# Residue replacements in a minibinder against a STAS/SEC14 domain protein

Target, a STAS/SEC14 domain-containing protein (possibly a single domain of it) from unclassified Candidatus Riflebacteria: MGVTFEKEDHIVVFTLAGINTVEQADEAFREAFGSPDDDRVYSVLVDARLSLRHRDLSEVSVVAELLTTYRKRIGNKCALVMDEKRPKSLELERRLAGFSLREKIEFALFYDIASAKDWIEELSDA

Starting minibinder, 79 residues: HRELAIFPKEYLFPEDPDKQFSIEVDLDTFDVSVGYGSDNVSEEFKERVRELAQEAADLVRAGNWRELRRKFVIIHRYR

Here is the predicted structure of the unmutated complex.
């Protein structure tokens, strides 16, 4: 449970499971991007299909700060994999749009890992 | 199946919660729809949003991504 990650080539996959906290997300980001031994740039995939937590606005702000802090270690694409049963969220998408504008990161939403990885590996489309 | 969620930069973070919305464009059919964040959105504002939605849909249909990104931010959706 919590926040874990795995690095695969040029993608880092963060897995959000059960009740996961912003402190756990902060720790995972620091482990993934703060190591002097690995300063490569990774596109980000967030797998939230097993997450039981709905983040409020203050928690979203903390995650946004993590993206800004590590921006140089993060590629231009971020995929979010959601549970298909979760309702669409205008607020989430608007927040992602704000981050996209500020950080120059493309966001895309998916319901499966394979599609998310395929999108990250595509050349930029129109 | 691909869709876009599209947000005019002008209205990305409105102070008035009754001005929250998103524009959705289906990339297979080019159908456009609007989702509002409140039940209290004025008809005058809805008319403005429908104009923006049509503009965005027309740019998507034309493949004019440069102009689209100039005025809007897009989030891709895959199903």
């Amino acid at each position: 449970m919590g926040v874990t990650f795995e690095k695969e080539d040029h993608i880092v996959v963060f897995t959000l499971a059960g009740i996961n906290t912003v402190e756990q997300a902060d720790e995972a980001f620091r482990e993934a991007f703060g190591s002097p031994d690995d300063d490569r740039v990774y596109s980000v995939l967030v797998d939230a299909r097993l997450s039981l937590r709905h983040r409020d606005l203050s928690e979203v702000s903390v995650v946004a700060e993590l993206l800004t802090t590590y921006r140089k270690r993060i590629g231009n694409k971020c995929a979010l994999v959601m549970d298909e049963k979760r309702p669409k969220s205008l607020e989430l998408e608007r927040r992602l749009a704000g981050f996209s504008l500020r950080e120059k990161i493309e966001f895309a939403l998916f319901y499966d890992i394979a599609s998310a990885k395929d999108w990250i590996e595509e050349l930029s489309d129109a | 199946h691909r869709e876009l969620a599209i947000f005019p930069k002008e209205y990305l973070f409105p102070e008035d919660p009754d001005k929250q919305f998103s524009i959705e464009v289906d990339l297979d059919t080019f159908d456009v729809s609007v989702g509002y964040g409140s039940d209290n959105v004025s008809e005058e504002f809805k008319e403005r949003v429908r104009e923006l939605a049509q503009e965005a849909a027309d740019l998507v249909r034309a493949g004019n991504w440069r102009e689209l990104r100039r005025k809007f931010v897009i989030i891709h959706r895959y199903r």

The site comprised a target helix spanning L90 to R102, a strand from F107 to F110, and nearby K88, Y111 and W119. In the starting design, binder F7, L12, F13 and V73 lay against the helix. The binder's fourth strand paired with the target strand through backbone hydrogen bonds from H76 and Y78, while I75 touched both helix and strand.

All structures and binding effects here were computed, and are plausible estimates rather than measurements. Each round began from the working design, the best so far, and was compared with it.

## Round 1: V73→R

V73→R made predicted binding much weaker. The valine had rested against target A97 and L101, and with arginine the complex could not be modelled reliably. A long, charged side chain probably suited this nonpolar patch poorly, and the starting design was retained.

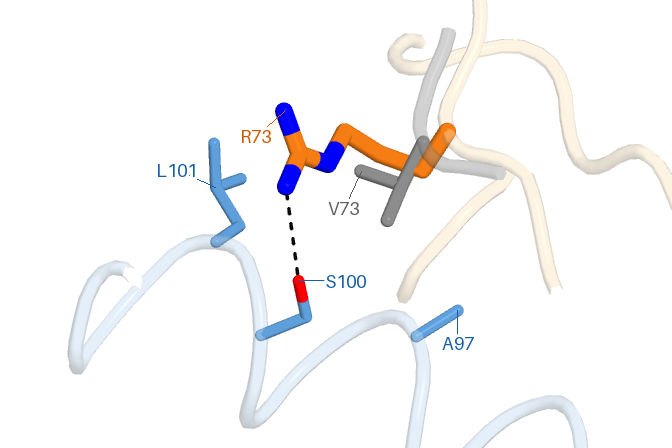
V73→R, with the old side chain in gray, the new one in orange, and target A97, S100 and L101 in blue. In every panel, a dashed line is a polar contact in that particular model; the discussion ignores those that don't recur across predictions.

## Round 2: Q20→W/G37→M/R77→D

Predicted binding was weaker with Q20→W/G37→M/R77→D, and the set was dropped. Binder W20 added contact with target L90 and E91, while M37 found no stable partner. Binder D77 hydrogen-bonded to target Y111, but put a negative charge beside E93, formerly the arginine's salt-bridge partner. Repulsion may have outweighed the gains, although the charge reversal was not tested alone.

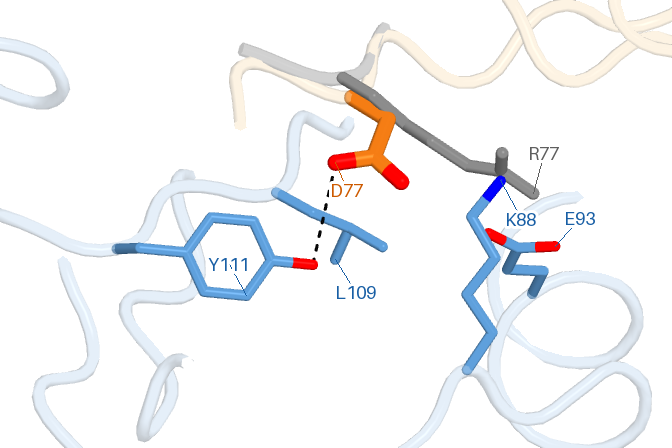
R77→D with target K88, E93, L109 and Y111.

## Round 3: F7→I

F7→I gave far weaker predicted binding and was rejected. Phenylalanine had spanned target L90, E93, R94 and A97, whereas isoleucine reached only R94. Hydrophobicity alone seemed insufficient here, with the broad ring probably needed to cover the helix surface.

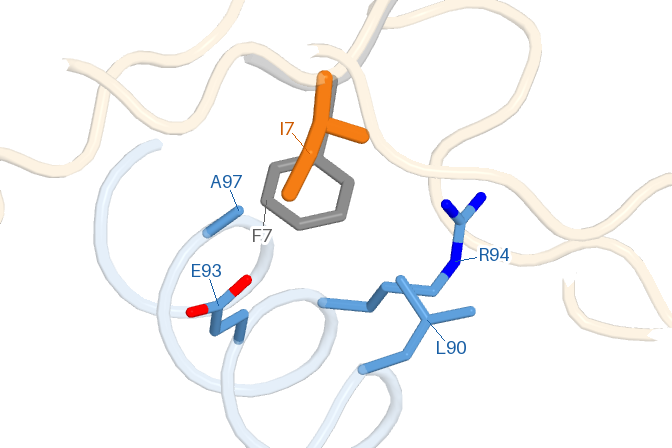
F7→I beside target L90, E93, R94 and A97.

## Round 4: Q20→R/E24→W/W65→V

Together, Q20→R/E24→W/W65→V weakened predicted binding and were not kept. Binder R20 only grazed target R94, against which glutamine had packed, and W24 gave up the salt bridge to target K88. Binder W65 had made no consistent target contact, so any effect of replacing it may have come through the binder's fold.

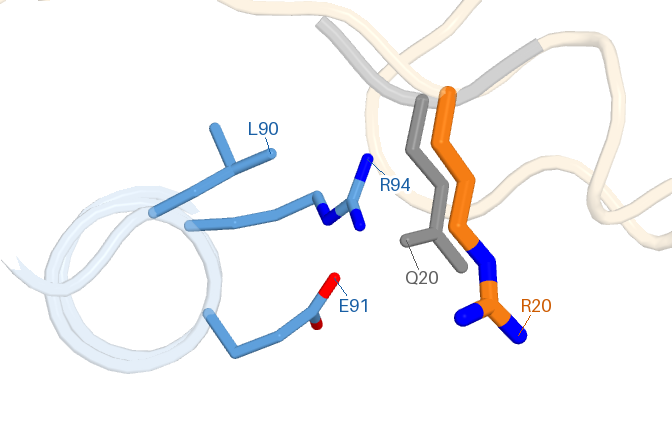
Q20→R near target L90, E91 and R94.

## Round 5: Q20→D/E24→Y/H76→T

Q20→D/E24→Y/H76→T left predicted binding essentially unchanged. Binder D20 formed a salt bridge with target R94 but sat near the like-charged E91. Binder Y24 traded the salt bridge to target K88 for a hydrogen bond to E93, and T76 kept backbone pairing with target L109 but not F107. Gains and losses may have cancelled, and the working design stood.

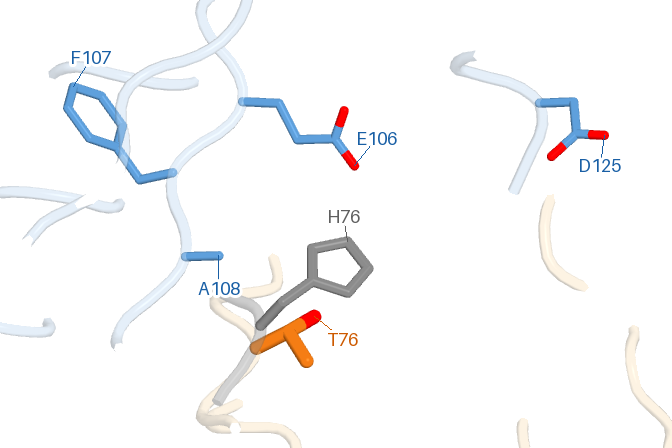
H76→T with target E106, F107 and A108.

## Round 6: L12→I/G37→P/V73→A

With L12→I/G37→P/V73→A, binding was predicted to be weaker, so none was adopted. Binder I12 lost contact with target A97, and P37 had no steady partner. Binder A73 still met target A97 and L101, though with a smaller side chain. Looser packing or a proline-constrained loop could have been responsible.

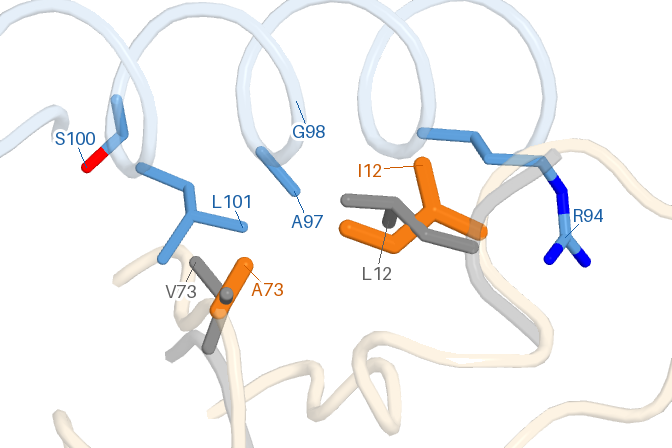
L12→I and V73→A against target R94, A97, G98 and L101.

## Round 7: V73→W

Predicted binding became much weaker with V73→W, and valine stayed. Its packing against target A97 and L101 gave way to a complex with no dependable arrangement. Because tryptophan is uncharged, the result suggested that bulk alone could disrupt this position.

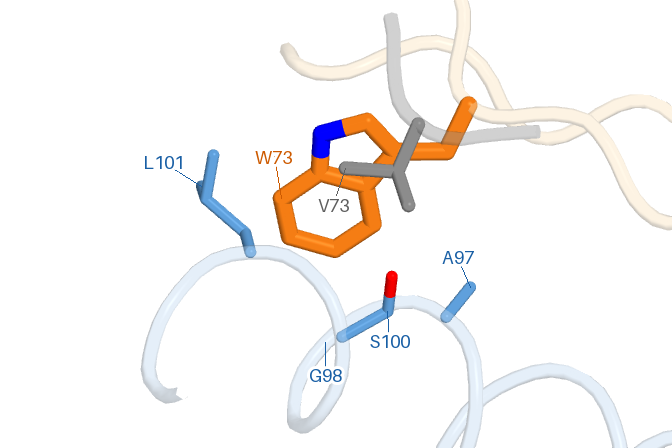
V73→W with target A97, G98, S100 and L101.

## Round 8: Y78→W

Y78→W made no appreciable difference to predicted binding and was not carried forward. Tryptophan preserved the backbone bond to target L109 and packing against F110, while exchanging contacts with A108 and W119 for packing and a hydrogen bond at S115. Either aromatic ring appeared acceptable.

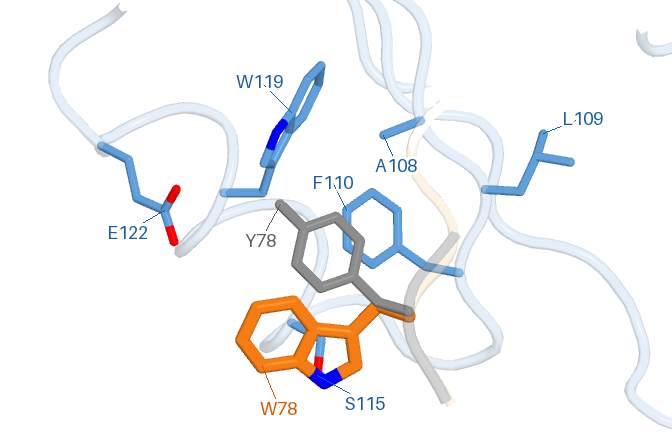
Y78→W among target A108, L109, F110, S115 and W119.

## Round 9: V73→Y

V73→Y led to far weaker predicted binding and was discarded. As with arginine and tryptophan, the binder could not be placed with confidence. The space that valine occupied beside target A97 and L101 was probably too tight for an aromatic ring.

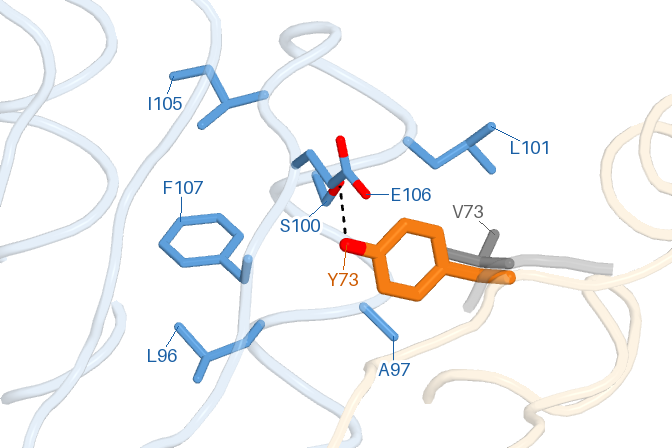
V73→Y near target L96, A97, S100, L101 and F107.

## Round 10: G35→E/G37→L/H76→P

Predicted binding was stronger with G35→E/G37→L/H76→P, which became the working design. Both glycines had only brushed target L90. Binder E35 now packed against it and formed a salt bridge with target K88, while L37 reached target E91.

Binder P76, lacking a backbone NH, lost the hydrogen bond to target F107 but kept that to L109. Binder S22 gained contact with target L90 as F7 lost it. Added coverage of this end of the helix plausibly helped, but no single replacement could be credited.

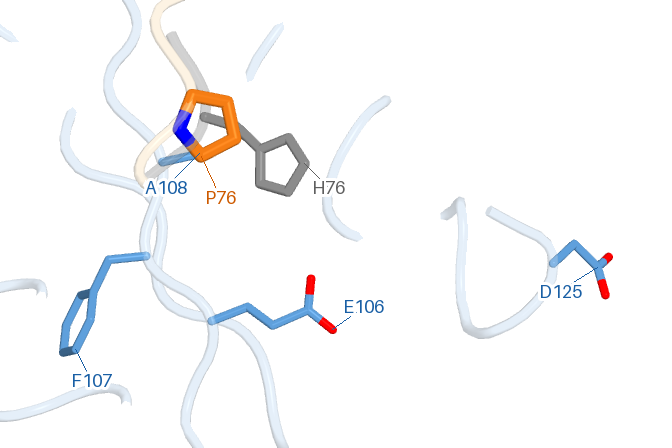
H76→P alongside target E106, F107 and A108.

## Round 11: L12→Y

L12→Y weakened predicted binding, so leucine was retained. It had packed against target A97, G98 and L101 while its backbone hydrogen-bonded to R94. Tyrosine merely leaned on R94, suggesting that its ring could not settle where the branched side chain had fitted.

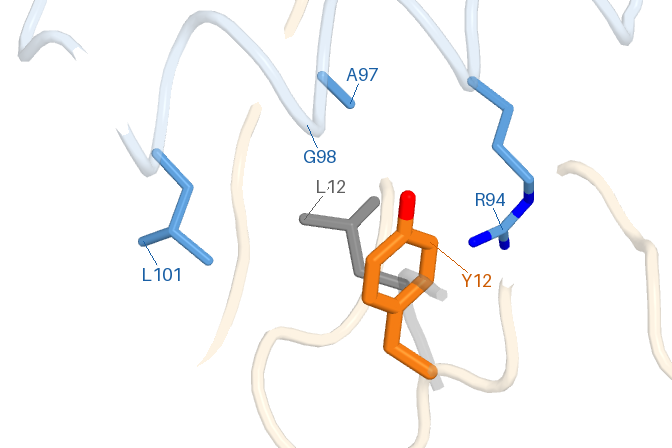
L12→Y with target R94, A97, G98 and L101.

## Round 12: F7→D/L37→H/V73→I

Much weaker predicted binding followed F7→D/L37→H/V73→I, and the set was rejected. Binder D7 formed a salt bridge with target R94 but lost the ring's packing on E93 and R94, and the backbone bond from binder L12 to R94 disappeared. Binder H37 touched target L90 instead of E91, while I73 kept valine's contacts. Given round 3, removal of the ring was the likeliest cause.

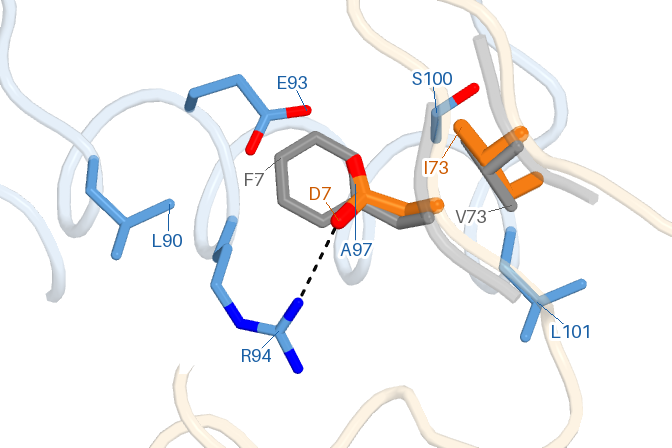
F7→D and V73→I with target E93, R94, A97 and L101.

## Round 13: P14→S

P14→S strengthened predicted binding and joined the working design. Proline had scarcely reached target R94, whereas serine hydrogen-bonded to it through the backbone. The backbone of binder Y11 also engaged R94, and binder F13 gained packing against target L101 and R102. Removing proline's constraint probably let the whole loop fit the helix more closely.

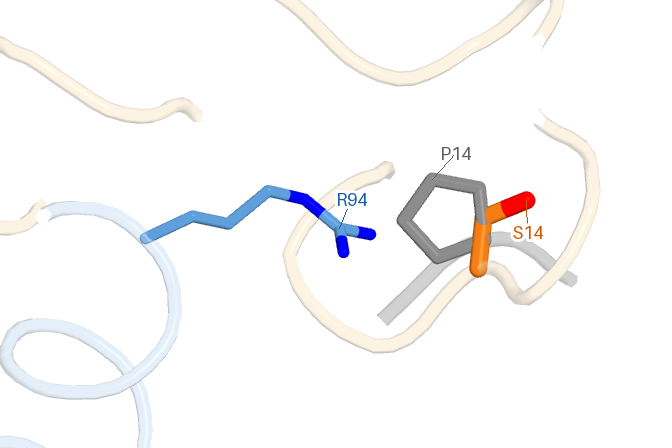
P14→S beside target R94.

## Round 14: L12→Q/V73→M/I75→M

Binding was predicted to be weaker after L12→Q/V73→M/I75→M, and the working design did not change. Both methionines packed against the target, M75 reaching further along its strand. Binder Q12 kept its backbone bond to target R94 but lost leucine's nonpolar contacts, and binder F13 lost target G98 and L101. A polar residue at position 12 may have loosened the loop, though the methionines could also have contributed.

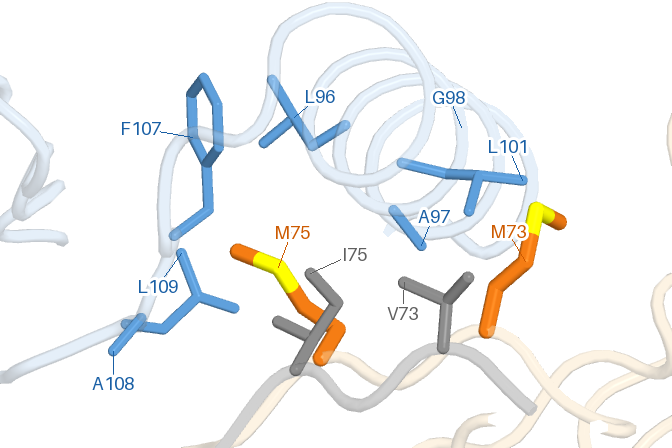
I75→M and V73→M with target L96, A97, L101, F107 and L109.

## Round 15: F7→R/F13→Y/S22→F

F7→R/F13→Y/S22→F made predicted binding far weaker and was set aside. Binder R7 retained only target A97, and Y13 only G98, while the backbones of binder Y11 and L12 released target R94. New packing from binder F22 across target K88, S89, L90 and E93 apparently could not compensate. Arginine at position 7 may also have been repelled by R94.

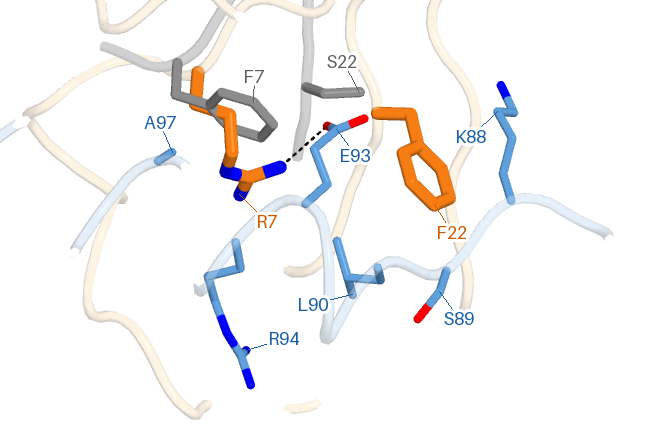
F7→R and S22→F near target K88, L90, E93, R94 and A97.

## Round 16: L12→D/F13→E/R79→Q

Predicted binding was much weaker with L12→D/F13→E/R79→Q, which was not kept. The acidic loop residues hardly engaged target R94 or R102 despite their opposite charge, and their predecessors' packing around G98 and L101 was gone. Binder Q79 still touched target Y111, pointing to the loop replacements as the more probable cause.

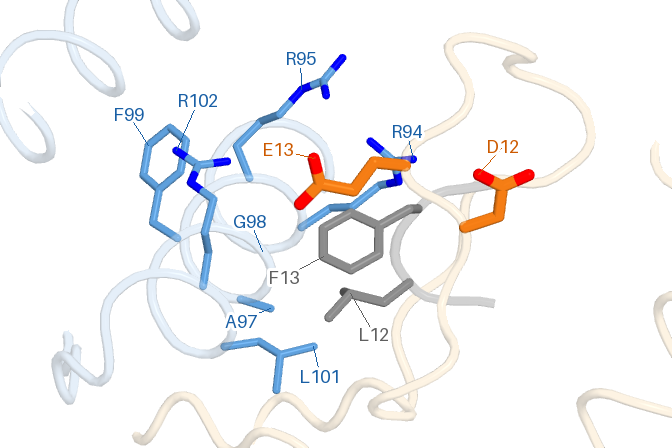
F13→E and L12→D with target R94, G98, L101 and R102.

## Round 17: L12→I

L12→I alone left predicted binding about level, and leucine remained. Isoleucine kept the backbone bond to target R94 and packing on A97 and G98, losing only L101. This tolerance hinted that the other replacements mattered more in round 6, although the working design had since changed.

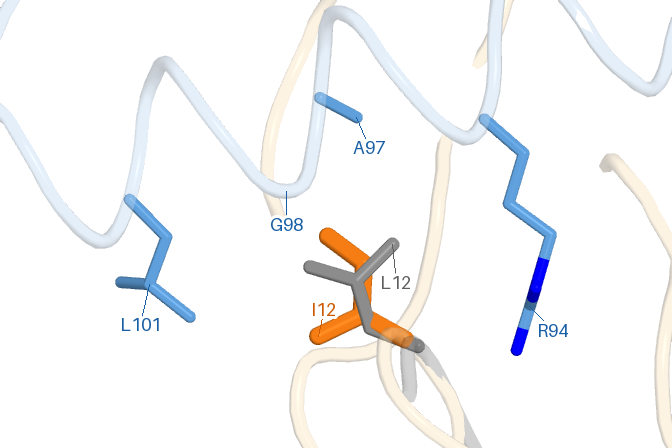
L12→I against target R94, A97, G98 and L101.

## The resulting design

The best design overall came from round 13 and carried P14→S/G35→E/G37→L/H76→P. Its predicted binding was much stronger than that of the starting design, and its interface was modelled with confidence.

Final sequence: HRELAIFPKEYLFSEDPDKQFSIEVDLDTFDVSVEYLSDNVSEEFKERVRELAQEAADLVRAGNWRELRRKFVIIPRYR

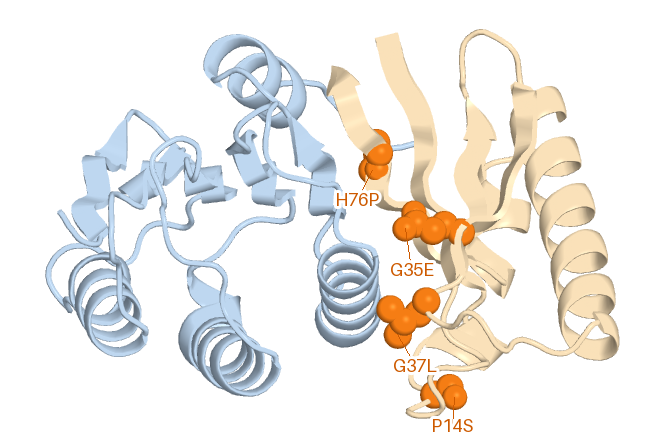
The final complex, with the target in pale blue, the binder in pale orange, and side chains that differ from the start as orange spheres.

## What the target wanted from a binder

Along the target helix, the predictions favored closely fitted nonpolar side chains: phenylalanine at binder position 7, leucine or isoleucine at 12, and a compact valine at 73. Phenylalanine also appeared to suit position 13, though it was never replaced alone. Serine was preferred to proline at 14, with the loop backbone hydrogen-bonding to target R94.

Along the target strand, the favored designs kept backbone pairing with L109, with isoleucine at binder position 75 and tyrosine at 78, where tryptophan served about as well. Binder E35, L37 and P76 were favored as a group, and R77 supplied a positive charge opposite target E93.

The predictions argued most clearly against arginine or aromatic rings at binder position 73, loss of the ring at 7, and tyrosine at 12. Combined replacements also cautioned against polar residues at 12 and acidic ones at 13 or 77.